Q: The target is a DUF507 domain-containing protein from Acidobacteriota: MKMTHEKIVQVSHQVVAAIEALDEVEIYDEPNTIRVQIVKILTDLMHEEEKIDEIVKGRIASQKRTIIEGGGEWEILYRKYYSEELRKLGIAPPPAPPHF

The starting minibinder is: MSEEERRVVQERELERETFKFRWPLRRALEKISEIYLPFHTEAAERGGSAEAVEREKQEIIERIVDKVMEQSRPLIEETVKQ

A model of the two together, with the target as the first chain:
């Protein structure tokens, strides 16, 4: 996913606001210190996601025949390969669509 | 392609891109909680088990993720249009 730095900064403010709205949670540090760390960490993780996307698309493109991006077969392979990469990171794969 | 088929394809793309953002967001919140220990949970206040404390923390993280995902929908939709 191509998320700009500006969008990641917007998300960081939404995260801090969501945390501050909860009565169950106290923030022991300055909120802006936490927000800056969210920007740094999320930027790195979004970069990791871009690498996974490139790996998965590269695997599909390496097939002996052309598989049209966005087609039904492409979506099946993309979900399969993306799920395999997520398992390497210990992340639960997305649930299958109801009518896939 | 019919209009219904186009709508199904667009919904799949939006669902896919939504998940591709959700897991980095959740992982970032998990890392923040580990690094800063900024959350003070009710289970810890009651002297609950380590398992109860962790479960409450994960439930709180999930609630934050859900709220942020709702607010971030326009950003994700903009990305899909591109």
């Amino acid at each position: 996913m191509k998320m700009t730095h500006e969008k990641i900064v917007q998300v960081s403010h939404q995260v801090v606001a969501a945390i501050e709205a909860l009565d169950e949670v106290e923030i022991y540090d300055e909120p802006n210190t936490i927000r800056v760390q969210i920007v740094k960490i999320l930027t790195d993780l979004m970069h990791e996601e871009e690498k996974i996307d490139e790996i998965v698309k590269g695997r599909i493109a390496s097939q002996k025949r052309t598989i049209i991006e966005g087609g039904g077969e492409w979506e099946i392979l993309y979900r399969k390969y993306y799920s395999e990469e997520l398992r390497k990171l210990g992340i639960a794969p997305p649930p299958a669509p109801p009518h896939f | 392609m019919s209009e219904e088929e186009r709508r199904v394809v667009q919904e799949r793309e939006l669902e896919r891109e939504t998940f591709k953002f959700r897991w980095p967001l959740r992982r970032a919140l998990e890392k923040i909680s580990e690094i800063y220990l900024p959350f003070h949970t009710e289970a810890a206040e009651r002297g609950g088990s380590a398992e109860a404390v962790e479960r409450e923390k994960q439930e709180i993280i999930e609630r934050i993720v859900d709220k942020v995902m709702e607010q971030s929908r326009p950003l994700i939709e903009e990305t899909v249009k591109q």

A: All structures and outcomes here come from computation, with nothing measured by experiment.

Q: Say what V9I, F39V, R63I and L75S together do to the interaction with the target.

A: Nothing notable; the predicted interaction holds, and the starting design remains the incumbent. The binder gives up Phe39's contact with target Val25, Arg63's salt bridge to target Glu24, and Leu75's fit against target Lys7 and Gln10. Binder Lys20 picks up contacts elsewhere, but it is unclear why the losses cost so little.

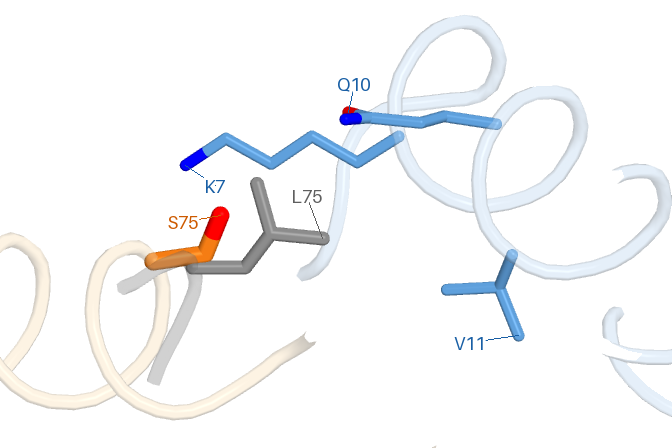
L75S beside target Lys7, Gln10 and Val11, with the old side chain gray, the new one orange and the target's residues blue. Here and below, any dashes link polar atoms that lie close in one sampled model; the text follows the consensus of the predictions, so the two can differ.

Q: Would swapping the incumbent for the T79D variant improve our hit?

A: No, it is predicted to be a lateral move. Binder Thr79, in the third helix, only grazes the target's N-terminal region. Aspartate forms a salt bridge with target Lys7, but an exposed charge pair may barely repay the cost of shedding water.

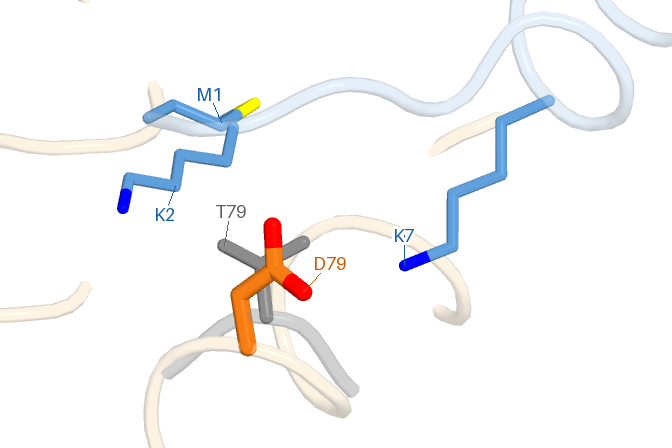
T79D with target Met1, Lys2 and Lys7.

Q: Is the A52E variant a stronger or weaker binder than the incumbent?

A: Neither; it is modelled about on par. Binder position 52, in the third helix, makes no lasting contact with the target as either alanine or glutamate.

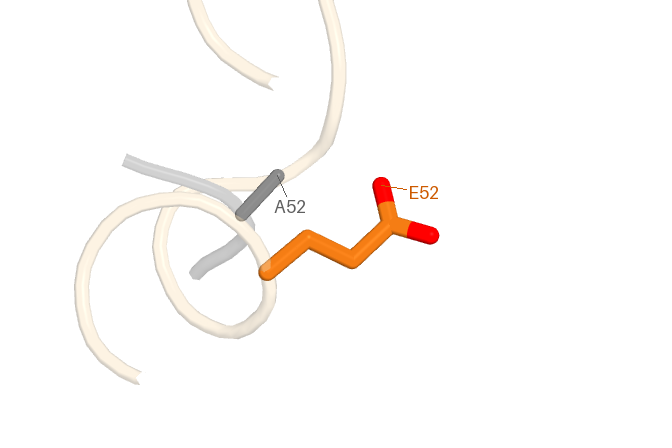
A52E, with no target residue near enough to draw.

Q: Is this binder improved by V9I alone?

A: It appears not; predicted binding stays the same. In the binder's first helix, valine and the slightly longer isoleucine both merely brush target Gly70.

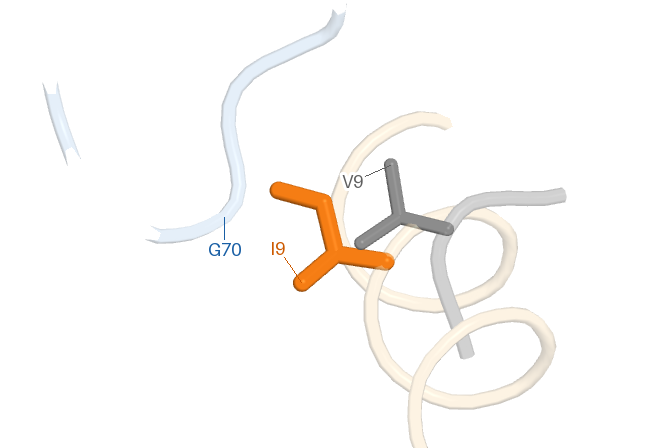
V9I near target Gly70.

Q: Is P38G tolerated without loss of affinity?

A: Yes, and predicted affinity even improves, so this variant becomes the incumbent. Pro38, in the binder's short strand, only skims target Val25, Glu26 and Tyr28. Glycine makes a backbone hydrogen bond with Glu26 in the target's own strand. Removing proline's rigid ring plausibly lets the strands pair more comfortably.

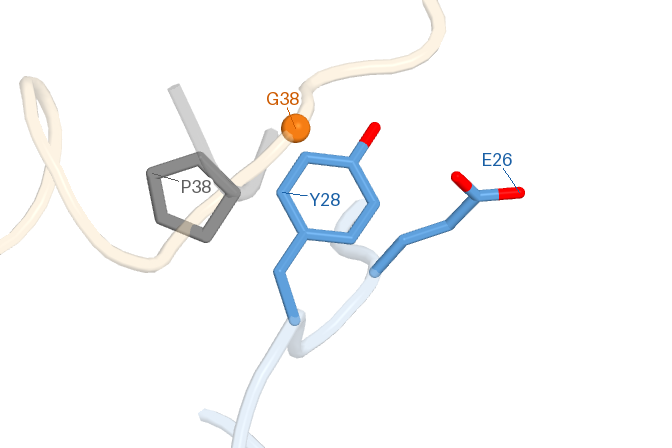
P38G with target Glu26 and Tyr28, the old binder laid onto the new pose.

Q: Before I put F19W, P24I, K67R and S72A on the order sheet as one variant, do they hurt binding?

A: No, they are predicted to help, and all are carried into the new incumbent. In the binder's first helix, Phe19 lies against target Tyr82, Leu86, Pro93 and Pro94. Tryptophan keeps Tyr82 and Pro94, reaches Arg79 and Pro97, and hydrogen-bonds to the backbone of Pro95. Its broad ring and NH group seem suited to this proline-rich tail.

Binder Ile24 meets target Leu45, Met46 and Glu49 as proline does, but may make a steadier helix. Binder Arg67 keeps lysine's contact with target Ala18, while Ala72 gives up serine's hydrogen bond to target Gln14. Binder Trp23 also loses its hydrogen bond to target Tyr82. No single change can be given the credit.

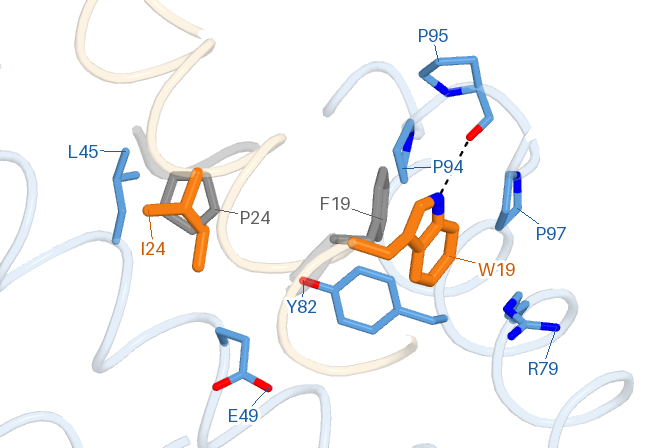
F19W and P24I among target Leu45, Glu49, Arg79, Tyr82, Pro94, Pro95 and Pro97.

Q: Say what R63K does to the interaction.

A: Nothing notable is predicted, and the incumbent stays. From the binder's third helix, lysine makes the same salt bridge to target Glu24 as arginine.

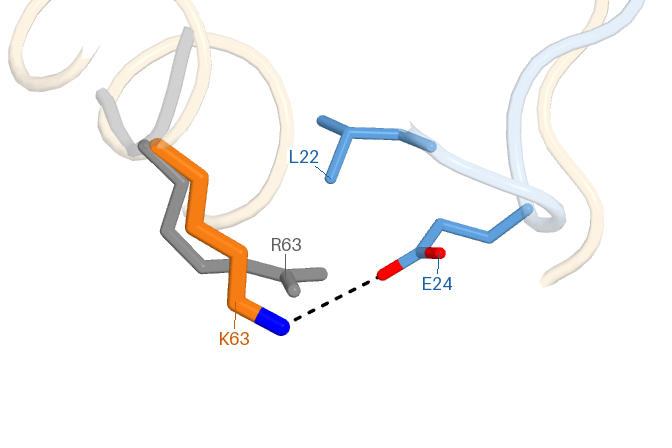
R63K with target Leu22 and Glu24.

Q: Would the Q71L variant be an improvement on the incumbent?

A: No, the prediction is a sideways step. Binder Gln71 rests against target Gln14 and shares a hydrogen bond with it that involves backbone. Leucine preserves both, suggesting that the binder's side-chain amide is dispensable.

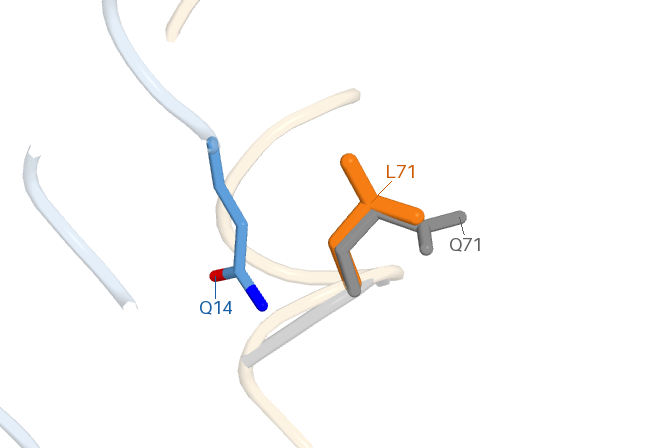
Q71L against target Gln14.

Q: Is a variant with R12K, R16H, I64M and E78W stronger or weaker than the incumbent?

A: Weaker, by prediction, so it is dropped. Binder Arg16 lies along target Trp74 and Tyr78 and forms a salt bridge with Glu75. The shorter, mostly neutral histidine loses Trp74 and has only a hydrogen bond to Glu75. Binder Lys12 keeps arginine's bond to the backbone of target Gly70 but leaves Glu75.

Binder Met64 touches target Ile19 and Leu22 as isoleucine does, and Trp78 forfeits glutamate's salt bridge to target Lys7. The weakened hold around Glu75 is a plausible cause, though it isn't isolated.

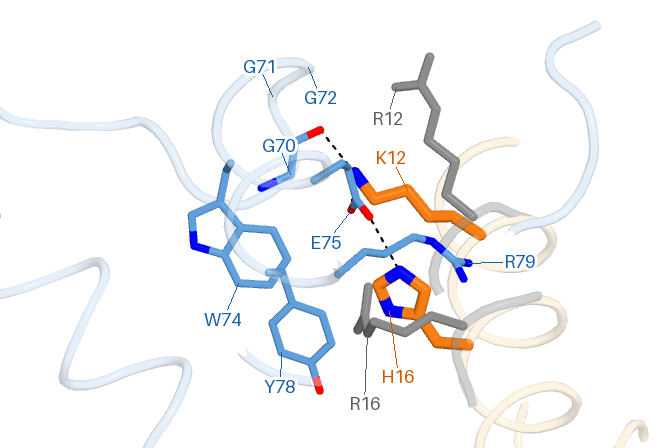
R16H and R12K near target Gly70, Trp74, Glu75, Tyr78 and Arg79.

Q: Is the binder improved by F21T?

A: It appears not; computed binding is about the same. Phe21, in the binder's first helix, nestles among target Met1, Met3, Val11 and Met46, while threonine reaches only Met1. The contacts don't explain why vacating this hydrophobic site is tolerated.

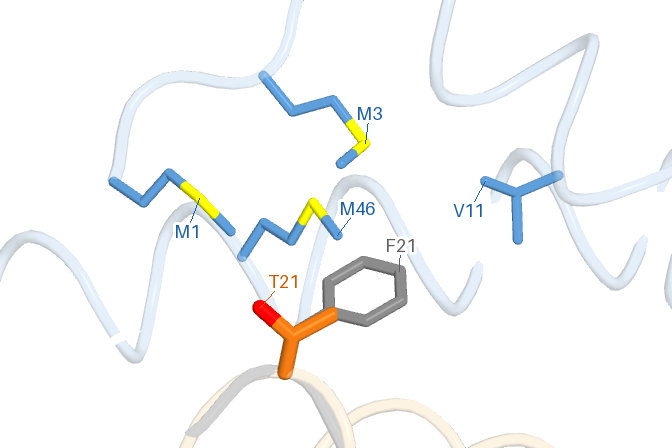
F21T with target Met1, Met3, Val11 and Met46.

Q: Are V9E, W19F, I35E and G38P together tolerated without loss of affinity?

A: No, predicted affinity falls, and the incumbent stands. Back at phenylalanine, binder position 19 loses target Arg79, Pro97 and the hydrogen bond to Pro95. Binder Glu9 has less contact with target Gly70 than valine, and position 35 stays clear of the target either way.

Binder Pro38 retains a backbone bond to target Glu26 this time, so that bond alone cannot explain glycine's earlier gain. The reversions at 19 and 38 are the likeliest causes, but their effects can't be separated.

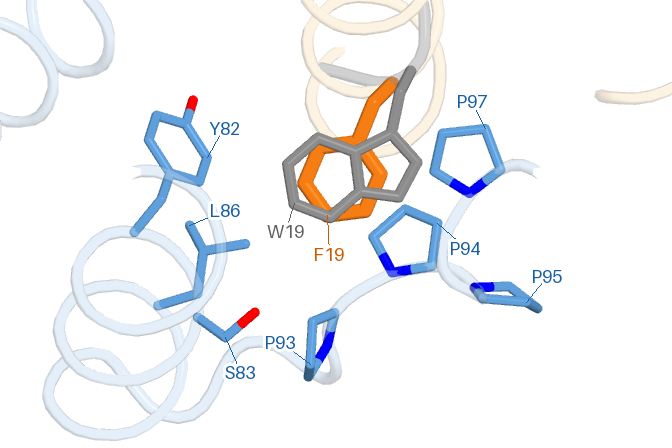
W19F with target Tyr82, Leu86, Pro93, Pro94, Pro95 and Pro97.

Q: Before I order A72V, does it hurt binding?

A: No, it is expected to be essentially neutral. In the binder's third helix, valine fills out alanine's faint contact with target Val11 and Gln14. Binder Arg67 loses target Ala18 and binder Gln71 its hydrogen bond to Gln14, which may offset that.

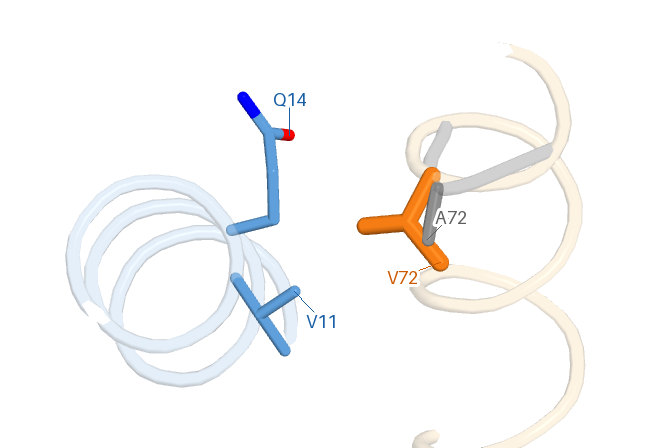
A72V with target Val11 and Gln14.

Q: Say what I76V does to the interaction.

A: The modelled interaction holds. Near the end of the binder's third helix, valine touches target Met1 as isoleucine does, so the extra carbon seems unnecessary.

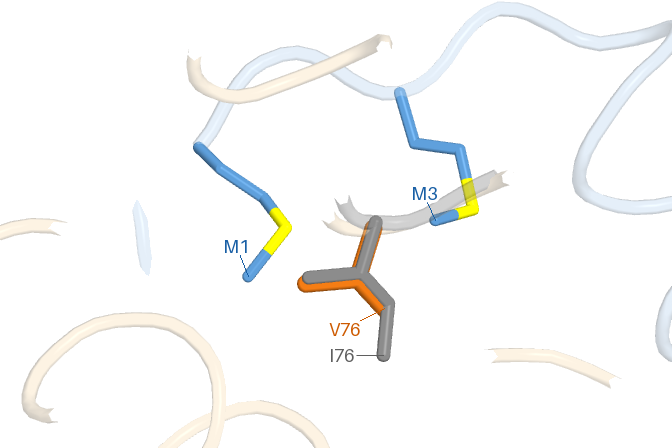
I76V near target Met1 and Met3.

Q: Would swapping in a variant with R16T, L29R, I60V and L75F improve our hit?

A: No, it is a large predicted setback, and none is kept. Binder Leu29 sits against target Val15, whereas arginine finds no stable partner, perhaps because a charge fits this hydrophobic spot poorly. Binder Thr16 hydrogen-bonds to target Glu75 and Arg79 but lacks arginine's salt bridge and Trp74 contact.

Binder Val60 settles against target Glu24, and Phe75 adds target Val11 to leucine's contacts. Suspicion therefore falls on positions 16 and 29, without proof for either.

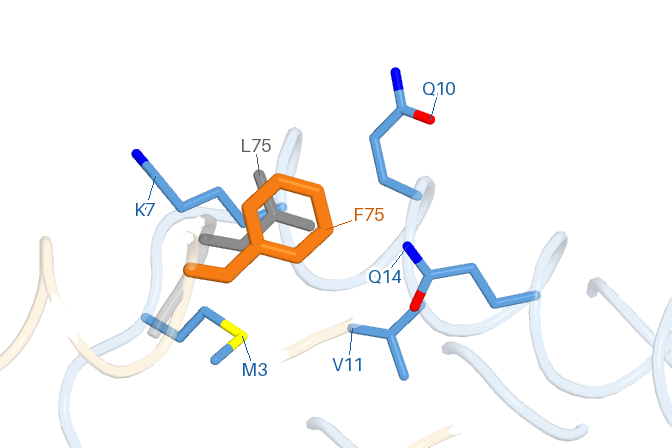
L75F with target Met3, Lys7, Gln10, Val11 and Gln14.

Q: Is the E78I variant stronger or weaker than the incumbent?

A: Neither; predicted binding is comparable. Isoleucine still leans on target Lys7, without binder Glu78's salt bridge. That suggests the same bridge's loss is not what harms the earlier variant containing E78W.

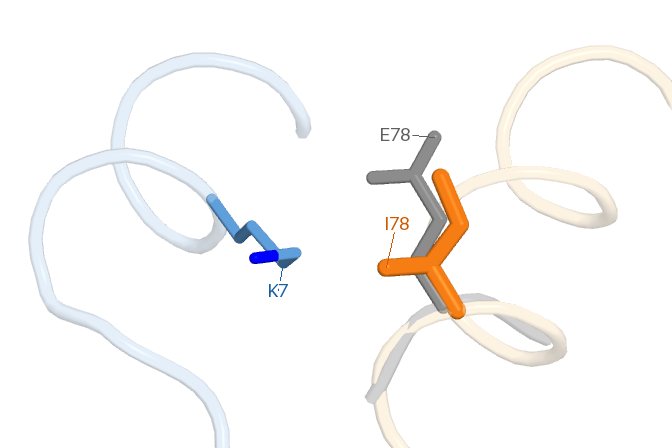
E78I beside target Lys7.

Q: Does G38D improve the binder?

A: It appears not; the prediction barely moves. Aspartate keeps the binder strand's backbone bond to target Glu26 and adds contact with target Tyr28, but brings a negative charge close to Glu26. These may cancel, and the position evidently need not be glycine.

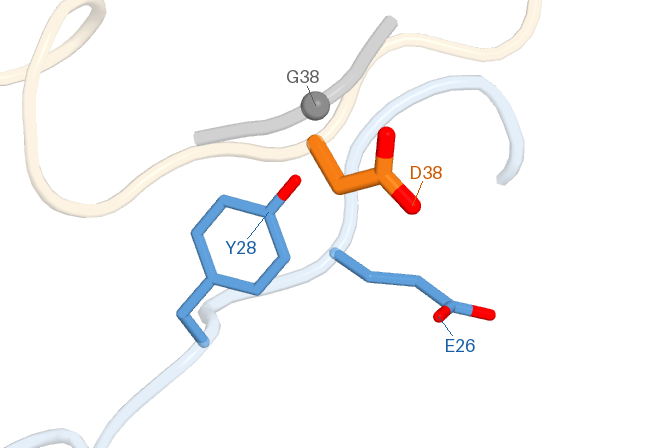
G38D with target Glu26 and Tyr28.

Q: Is I32L tolerated without loss of affinity?

A: Yes, with predicted affinity unchanged. Ile32, late in the binder's first helix, contacts target Ile34, Gln37, Ile38 and Ile41. Leucine keeps only Ile34 and Ile38, which seems enough hydrophobic cover for this patch.

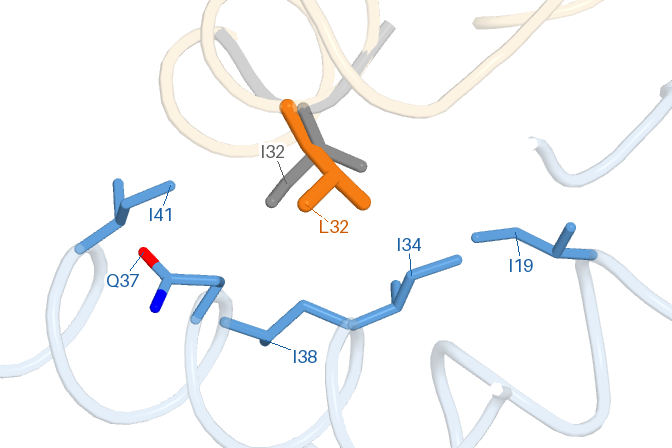
I32L among target Ile19, Ile34, Gln37, Ile38 and Ile41.

Q: If H40F goes on the order sheet, does binding suffer?

A: No, it is computed to be essentially neutral. In the loop after the binder's strand, histidine and phenylalanine both touch target Glu24 and form a backbone hydrogen bond with it. Phenylalanine also reaches target Glu26, an acidic surface that probably offers a nonpolar ring little.

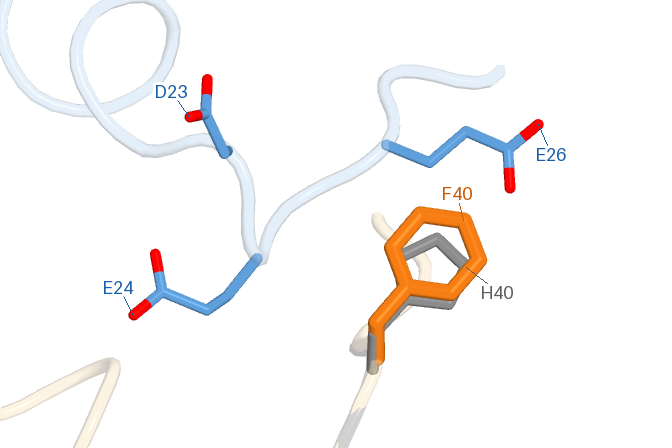
H40F with target Asp23, Glu24 and Glu26.

Q: Say what I24M, Y36K, L37W and A72P together do to the interaction.

A: They loosen it greatly in the prediction, and the incumbent stays. Binder Tyr36 makes a backbone bond to target Tyr28 and contacts Asp29, Ile34 and Gln37, while lysine only brushes Asp29. Binder Leu37 tucks against target Ile19, Val25 and Ile27; tryptophan, possibly too bulky, loses them all.

Binder Pro72 scarcely meets target Gln14 and may distort the third helix. Binder Met24 keeps isoleucine's contacts and adds target Met1. Disruption around the strand is a likely cause, though the changes aren't tested separately.

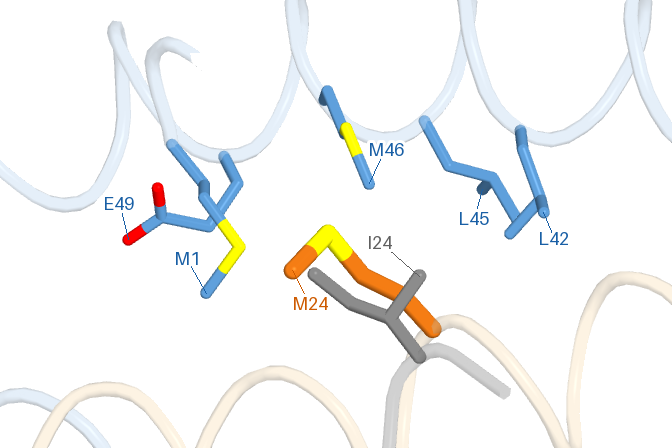
I24M with target Met1, Leu42, Leu45, Met46 and Glu49.

Q: Which design is best overall?

A: The incumbent, carrying P38G, F19W, P24I, K67R and S72A, is predicted with a confident interface and to bind far better than the start: MSEEERRVVQERELERETWKFRWILRRALEKISEIYLGFHTEAAERGGSAEAVEREKQEIIERIVDRVMEQARPLIEETVKQ

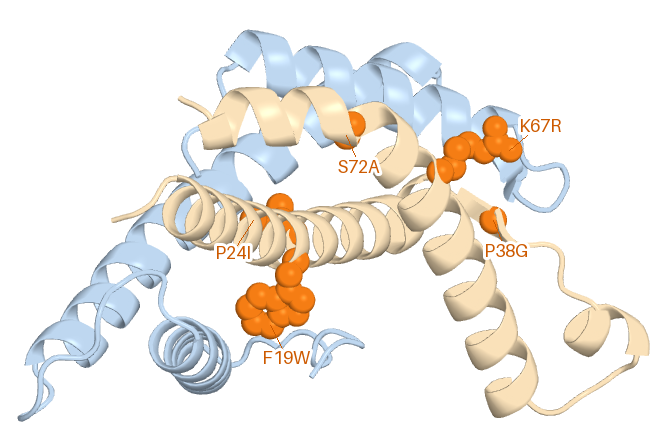
The final complex, with the target pale blue, the binder pale orange and side chains that differ from the start as orange spheres.

Q: What does this target want from a binder?

A: The predictions favor a short strand paired with the target's Glu24 to Tyr28 stretch, with glycine or aspartate rather than proline at binder position 38. That is the only position where a lone change gives a gain. Beside it, they favor keeping Tyr36 and a moderately sized hydrophobic residue such as Leu37.

Along the binder's first helix, they favor tryptophan at 19 against the proline-rich tail, arginines at 12 and 16 near target Glu75, and aliphatic side chains at 24, 29 and 32 against the target's hydrophobic helix faces. These preferences rest largely on grouped changes. Binder Lys20 and Arg27 form salt bridges with the target's acidic patch at Glu48, Glu49 and Asp53, but are never varied.

Single substitutions at binder positions 9, 21, 40, 52, 63, 71, 76, 78 and 79 make little predicted difference, as does valine at 72. The changes to avoid, though each appears only in company, are shortening Arg16, putting a charge at 29, replacing Tyr36 with lysine, crowding position 37 and placing proline in the third helix.